# Fitting a nanobody to a Mut7-C ubiquitin

A tyrosine sits on a helix of our target, the Mut7-C ubiquitin from Desulfallaceae, offering both an aromatic ring and a hydroxyl group. Nearby are a strand and several loops, and facing them is our binder, a nanobody of 124 residues.

Here is the target: MSSTGIFSVDVDLGVVLAKLVKAPGYQKPKITVSLTGPVTICHLVDYLGIPREYISFVTVNSEKKDWASSLGPGDKIILFPYITGG

And here is the starting nanobody: QVQLVESGGGLVQAGGSLRLSCAASRRIFEGKDMAWFRQAPGKEREFVAKITVSGLRTTYGDSVKGRFTISRDNAEYLVYLQMDSLKPEDTAVYYCAATNIITLGVSERYFSYWGQGTQVTVSS

Modelled complex:
């Protein structure tokens, strides 16, 4: 079986969002995932099962990105939750 | 011990129902999307259904949409394919498959783990 275009990204969910992950095996503050094909931030978040309303904004390689942004090899993704409590 | 094993195949009349099961080792099953493919004699392997690791998303081939249902039991490492309203065109060897790659695609090339297959024959 031939496979091209498989790549990895790192996702920093933090403790708060990690607890909201519905995908078993991905409920950790920092994860690395394998992807292929055009995958957006929205697709990844949906795959993990994190309700979008709990995420304030997202950065990729320290740059704020919209949900339709495509992911590429070695991307460092940080999901920032809304700050609650107090 | 490192296999996907399908069962539940057999002979069934058109309009009937059949449920396939796929047993997996923990290592293969955990963290993976699971899928069913099928292959009729002389044809290429065809995508049937996929279920994501969380079970929250399912995808079906156009020819089986509305008739087949994929599900998974993460506690027992089982995947099922419920096949209703069966047609002679559904006659094939059905394969269970697994992947750790997150993709929107359904090509067989994205799946690294495969069962040996179970025969389903639908008579008219």

Numbering runs sequentially along each chain, without an antibody scheme, which makes our tyrosine Tyr47. Every structure we discuss is predicted, and every verdict on binding is computed from those structures rather than measured. In each trial, a script edits the best nanobody so far, which we call the parent.

## Trial 1: S54P

We begin in the binder's CDR2, where Ser54 rests against target Ala23. Under S54P, predicted binding is worse. The model cannot place the variant reliably, so we have no new contacts to inspect. Perhaps this spot needs a small residue that leaves the backbone freer than proline does. We keep the starting design.

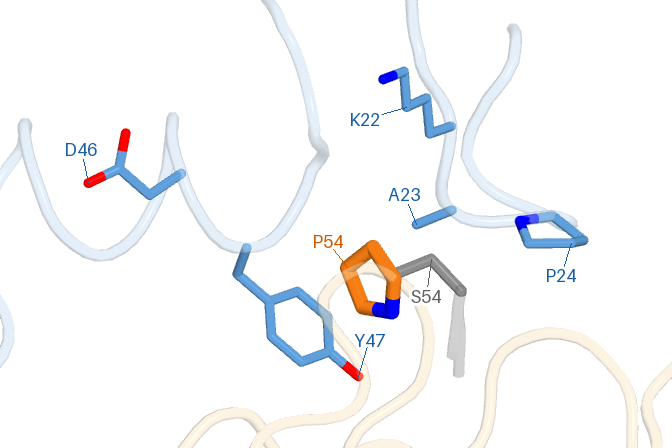
S54P near target Ala23, Asp46 and Tyr47, with the old side chain gray, the new one orange and target residues blue. The close-ups each come from a single predicted structure, whose polar contacts are dashed; the text counts only contacts that most of the models share.

## Trial 2: I102S/L104N/Y110W

These edits all fall in CDR3. Ile102 lies against target Val33, Leu35 and Tyr47, and its backbone hydrogen-bonds to the backbones of Ser34 and Thr36. Leu104 grazes target Pro38 and His43, while Tyr110 leans on Thr36.

With I102S/L104N/Y110W, computed binding comes out far weaker than for the parent, and no trustworthy complex emerges. Putting polar serine against a hydrophobic patch is a plausible cause, though we cannot separate the three edits.

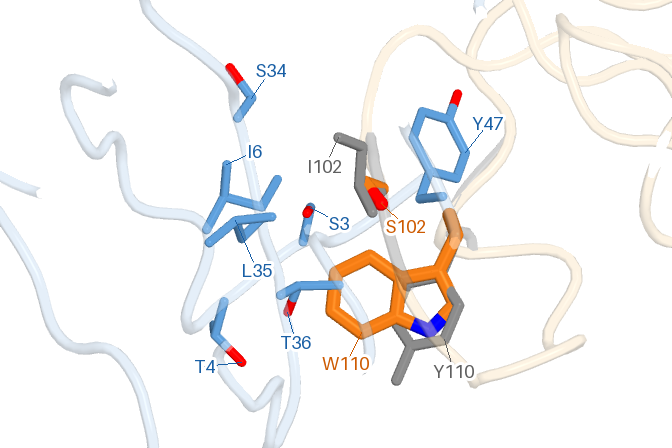
I102S and Y110W near target Leu35, Thr36 and Tyr47, with the variant laid onto the earlier design's pose.

## Trial 3: I102P

Now binder Ile102 changes alone, with the same hydrophobic neighbors and backbone bonds at stake. Owing to I102P, the modelled complex weakens sharply, and its arrangement becomes uncertain. Proline has no amide hydrogen to donate and reaches less far, so it probably disrupts both the pairing with the target strand and the packing beside it.

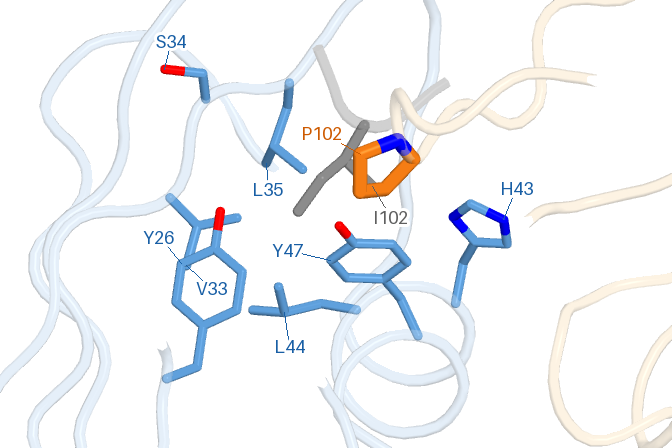
I102P near target Val33, Ser34, Leu35 and Tyr47.

## Trial 4: E30I

Glu30, in the binder's CDR1, has no lasting contact with the target. Put E30I in the binder, and we have a predicted improvement on the parent. Yet isoleucine finds no steady partner either, and binder Thr103 loses its hydrogen bond to the backbone of target Thr36. The contacts do not explain the gain. We carry E30I forward.

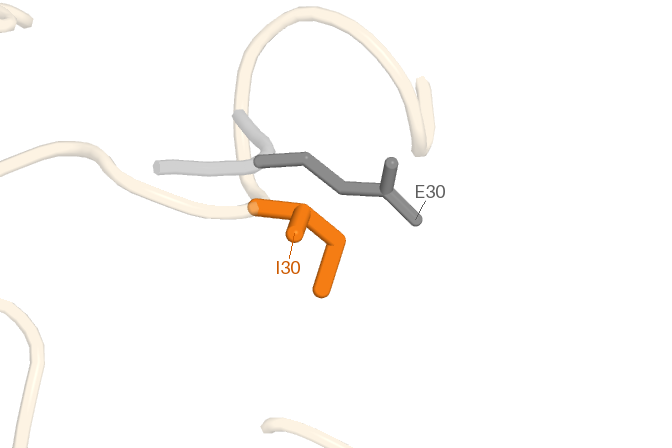
E30I, with no target residue close enough to be drawn.

## Trial 5: R109K

Arg109 of CDR3 only brushes target Thr4. The model says R109K leaves the interface about as strong as before. Lysine makes no consistent contact, and binder Ser54 slips off target Ala23. Swapping one positive residue for another at the rim seems to matter little, and the parent stays.

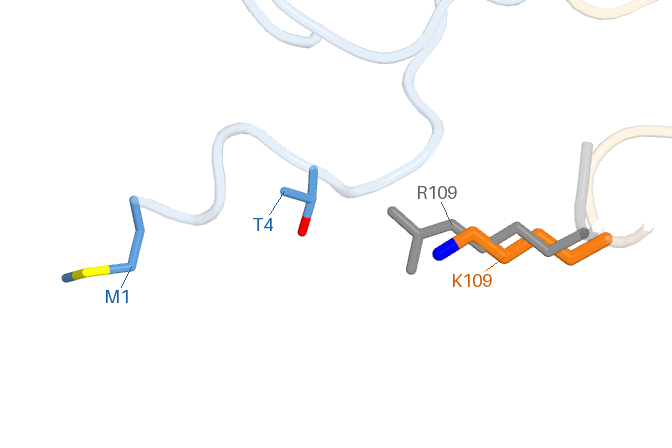
R109K near target Met1 and Thr4.

## Trial 6: V53A/I101T/R109K

Val53 of CDR2 nestles among target Ala23, Tyr26 and Tyr47. Ile101 of CDR3 meets Ile6, Leu35 and Thr36, and Arg109 still skims Thr4.

Under V53A/I101T/R109K, predicted binding is far worse, with no dependable placement. Since R109K alone makes little difference, suspicion falls on the other two, both of which remove hydrophobic surface from the interface.

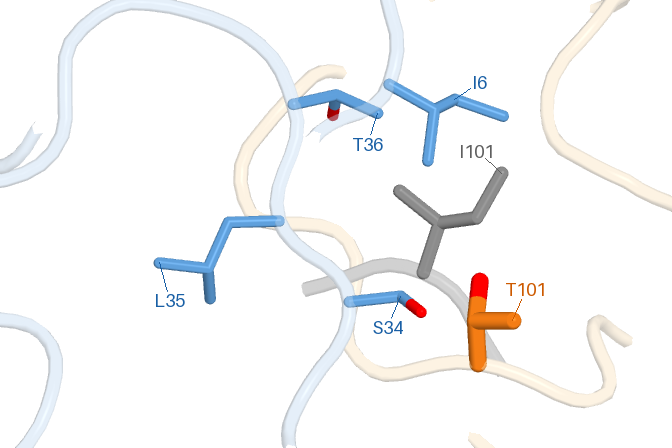
I101T near target Ile6, Ser34, Leu35 and Thr36.

## Trial 7: I101L/L104V/Y110K

Back in CDR3, Ile101 covers target Ile6, Leu35 and Thr36, Leu104 now lies against His43, and Tyr110 rests on Thr36. With I101L/L104V/Y110K, computed binding falls far below the parent's. The model settles on no clear complex. The first two edits stay hydrophobic, so shape may matter here, but the new lysine could equally be responsible.

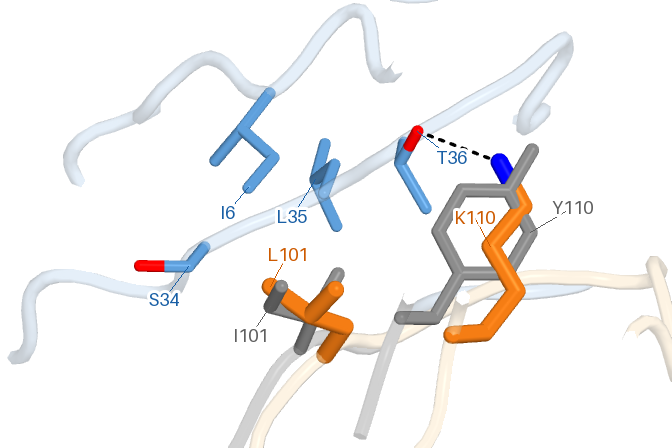
I101L and Y110K near target Ile6, Leu35 and Thr36.

## Trial 8: I102M

We return to binder Ile102, bonded to the target strand and touching Val33, Leu35 and Tyr47. Owing to I102M, the modelled complex strengthens.

Methionine keeps the backbone bonds to target Ser34 and Thr36. It retains Leu35 and Tyr47, gives up Val33 for now, and reaches Val39, His43 and Leu44. Elsewhere, binder Leu104 gains target Val39, while binder Thr52 leaves Tyr47. A longer, flexible hydrophobic chain probably fills the space between strand and helix better than isoleucine, serine or proline can. I102M joins E30I in the parent.

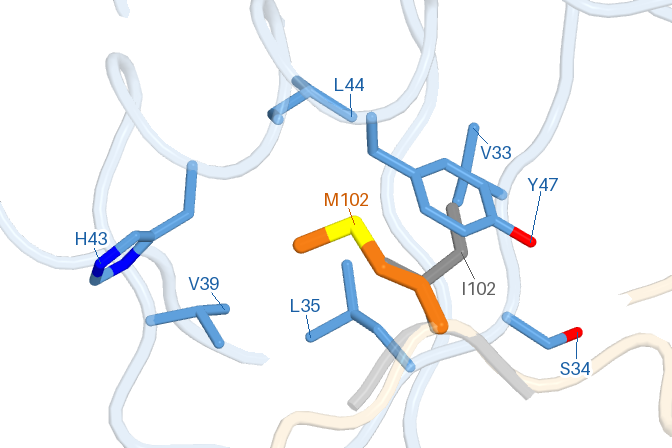
I102M near target Leu35, Val39, His43, Leu44 and Tyr47.

## Trial 9: G31F/L56I/T103S

Here each CDR takes an edit. Gly31 forms a backbone hydrogen bond with target Pro24, Leu56 lightly touches Asp46 and Gly49, and Thr103 sits against Thr36. With G31F/L56I/T103S in the binder, the model expects a poorer partner than the parent.

Phe31 lies on target Pro24 and Gly25 but lacks the backbone bond. Ile56 meets Lys22 and Gly49, and Ser103 keeps only a faint touch on Thr36. Binder Thr52 regains Tyr47, while Ile30 loses a contact it has picked up with Pro24, and Val53 loses Tyr26. The losses may outweigh the new packing, though no single edit can be blamed.

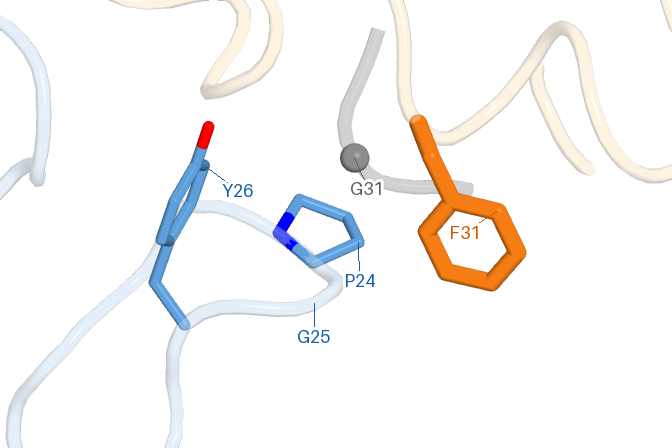
G31F near target Pro24, Gly25 and Tyr26.

## Trial 10: N100R

Asn100 of CDR3 makes glancing contact with target Tyr26 and Ser34. According to the model, N100R leaves the strength of the interface about unchanged. Arginine does hydrogen-bond to Ser34, but that may do little more than replace a bond to water. The parent stands.

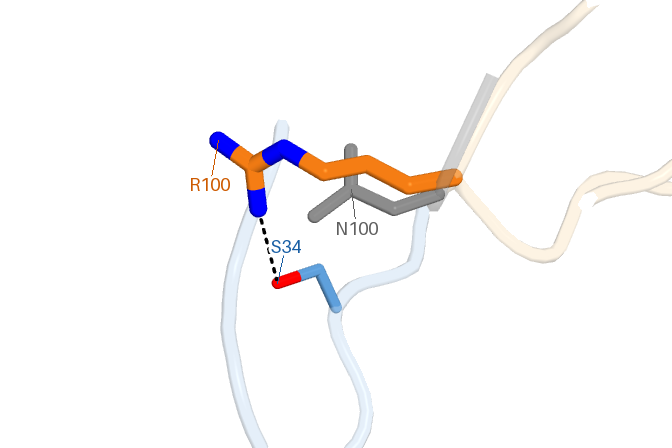
N100R near target Ser34.

## Trial 11: S54D

Binder Ser54 again starts against target Ala23. Under S54D, predicted binding is far worse, and the variant cannot be positioned with confidence. Aspartate is larger than serine and brings a negative charge near target Asp46, so crowding, repulsion or both could be at work.

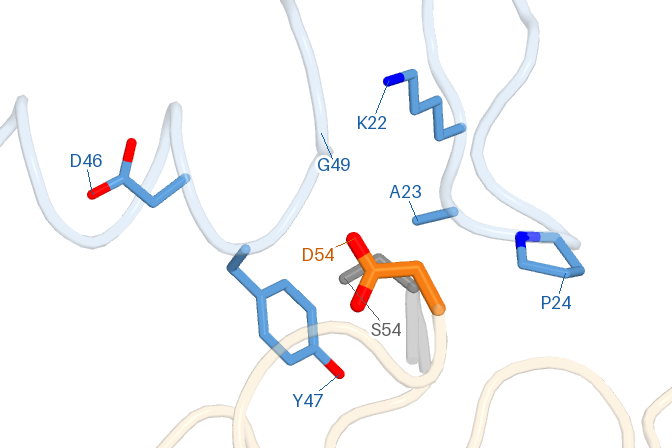
S54D near target Lys22, Ala23, Asp46 and Tyr47.

## Trial 12: G31R/N100R/Y110L

In the parent, Gly31 has its backbone bond to target Pro24, Asn100 grazes Tyr26 and Ser34, and Tyr110 leans on Thr36. With G31R/N100R/Y110L, computed binding comes out far stronger.

Arg31 keeps the backbone bond and also lies along target Gly25 and Tyr26. Arg100 and Leu110 make only light contacts. Binder Ile30 gains Gly25, Val53 trades Tyr26 for Pro24, Ser54 hydrogen-bonds to the backbone of Asp46, and Leu104 lets go of Val39.

Arg31 is the tempting explanation, since it adds packing while preserving the bond that Phe31 lacks, and N100R alone changes little. Still, nothing isolates it. All three edits go forward.

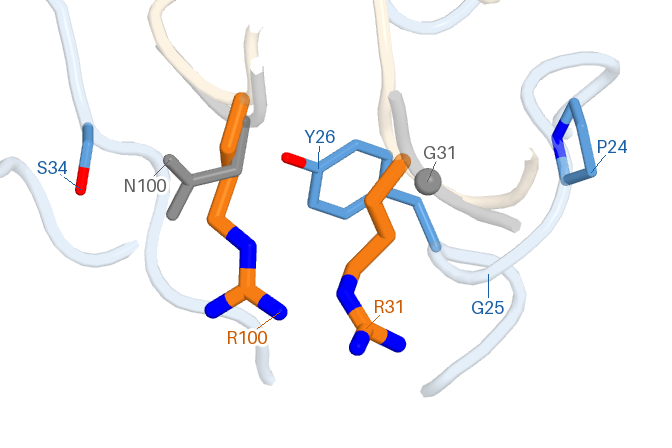
G31R and N100R near target Pro24, Gly25, Tyr26 and Ser34.

## Trial 13: R31G/V53A/M102I

Binder Arg31 holds the target loop from Pro24 to Tyr26, Val53 touches Ala23, Pro24 and Tyr47, and Met102 spans the pocket from Val33 to Tyr47. Owing to R31G/V53A/M102I, the modelled complex weakens greatly.

Gly31 and Ala53 hardly reach the target, and Ile102 falls short of Val39, His43 and Leu44. Binder Ile30 loses Gly25, and Ser54 loses the bonds it now makes to the backbones of both Asp46 and Tyr47. Binder Asp33 and Thr52 recover contact with Tyr47, evidently too little to make up for three shortened side chains.

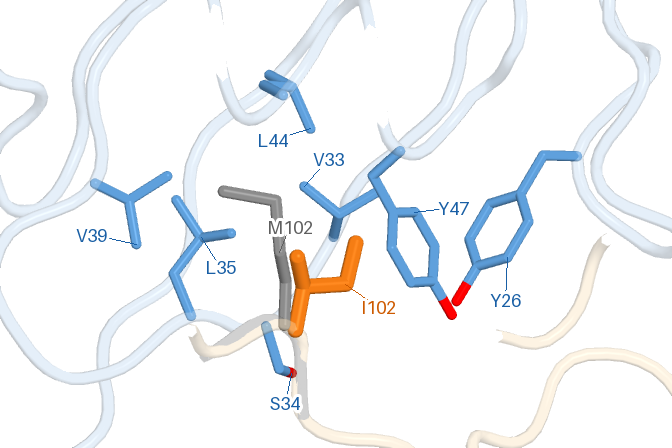
M102I near target Val33, Leu35, Val39, Leu44 and Tyr47.

## Trial 14: R31G/D33L/I101T

Arg31 again starts on the target's Pro24 loop, Asp33 of CDR1 skims Tyr47, and Ile101 covers Ile6, Leu35 and Thr36. R31G/D33L/I101T gives us what is predicted to be a far poorer binder than the parent.

Gly31 keeps the backbone bond but loses Gly25 and Tyr26. Leu33 remains marginal, and Thr101 has the same neighbors as isoleucine, with less hydrophobic surface to offer. Despite some new packing in CDR2, Ser54 again loses its bonds to the target backbone. Both trials that remove Arg31 share that loss, hinting that it helps seat the neighboring CDR.

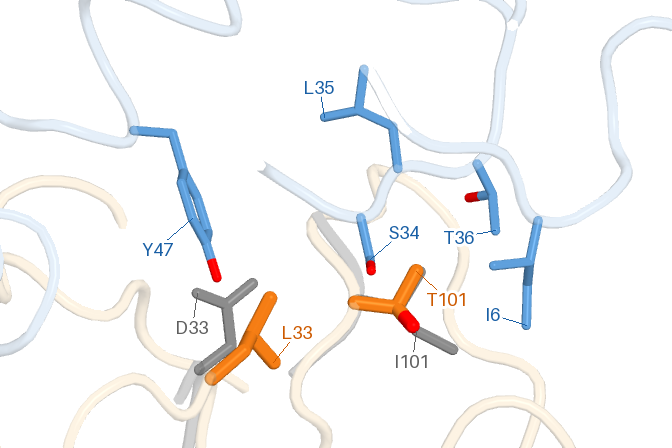
I101T and D33L near target Ile6, Leu35, Thr36 and Tyr47.

## Trial 15: S54N/T103L/L110G

Binder Ser54 touches target Ala23 and bonds to the backbones of Asp46 and Tyr47. Thr103 and Leu110 both brush Thr36, and Leu110 also grazes Thr4. The model says S54N/T103L/L110G weakens the interface severely.

Asn54 keeps those bonds and adds target Lys22 and Gly49, Leu103 stays peripheral, and Gly110 has no steady contact. These changes do not account for so large a drop. Crowding at position 54 or a floppier CDR3 are possibilities.

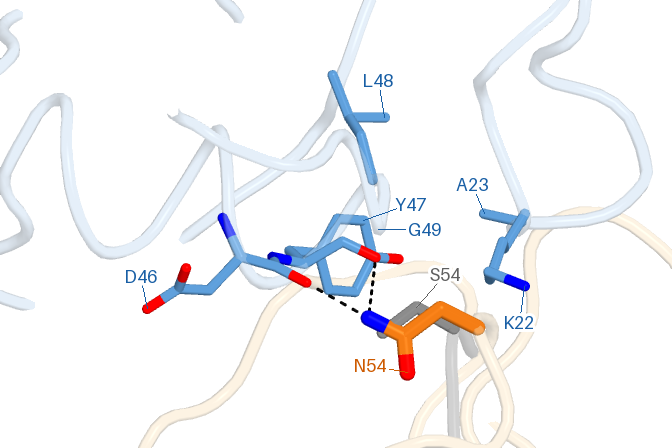
S54N near target Lys22, Ala23, Asp46, Tyr47 and Gly49.

## Trial 16: S54R

Binder Ser54 now changes alone, from the same seat between target Ala23 and the helix backbone. Under S54R, predicted binding is far worse, and no reliable complex forms in the model. With both charges faring badly here, limited room is a better common explanation than charge alone.

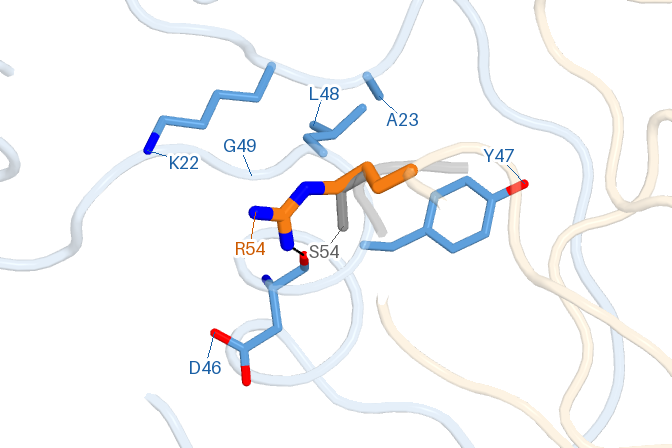
S54R near target Lys22, Ala23, Asp46, Tyr47 and Gly49.

## What this target wants

The best design comes from trial 12 and carries E30I/G31R/N100R/I102M/Y110L. It is predicted to bind far better than the start, with a confidently modelled interface.

Here is its sequence: QVQLVESGGGLVQAGGSLRLSCAASRRIFIRKDMAWFRQAPGKEREFVAKITVSGLRTTYGDSVKGRFTISRDNAEYLVYLQMDSLKPEDTAVYYCAATRIMTLGVSERLFSYWGQGTQVTVSS

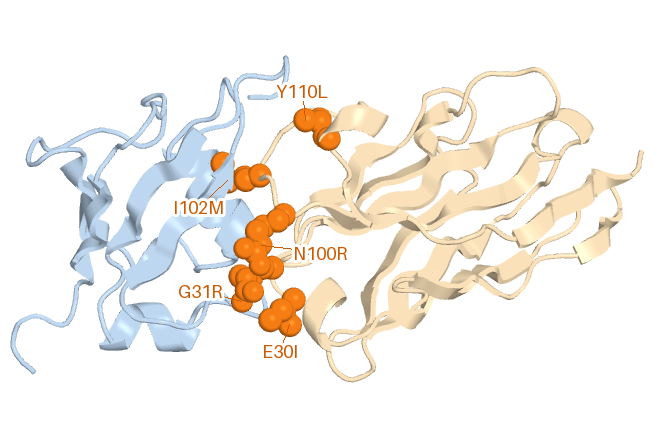
The final complex, with the target pale blue, the binder pale orange and side chains that differ from the start as orange spheres.

The predictions favor a long, flexible hydrophobic residue at binder position 102, filling the pocket by target Leu35, Leu44 and Tyr47 while its backbone pairs with Ser34 and Thr36. They favor small, polar Ser54 against the helix backbone. Ile30 and Arg31 cover the target loop around Pro24, and Val53 and Ile101 supply hydrophobic packing, although the evidence for positions 31, 53 and 101 comes only from combined edits. Binder Arg57 keeps a salt bridge with target Asp46, which no trial tests.

The computed results argue against proline at 54 or 102, larger residues at 54, and shrinking the hydrophobic side chains at the center. At positions 100 and 109, the single swaps tried change little, even when they add a hydrogen bond.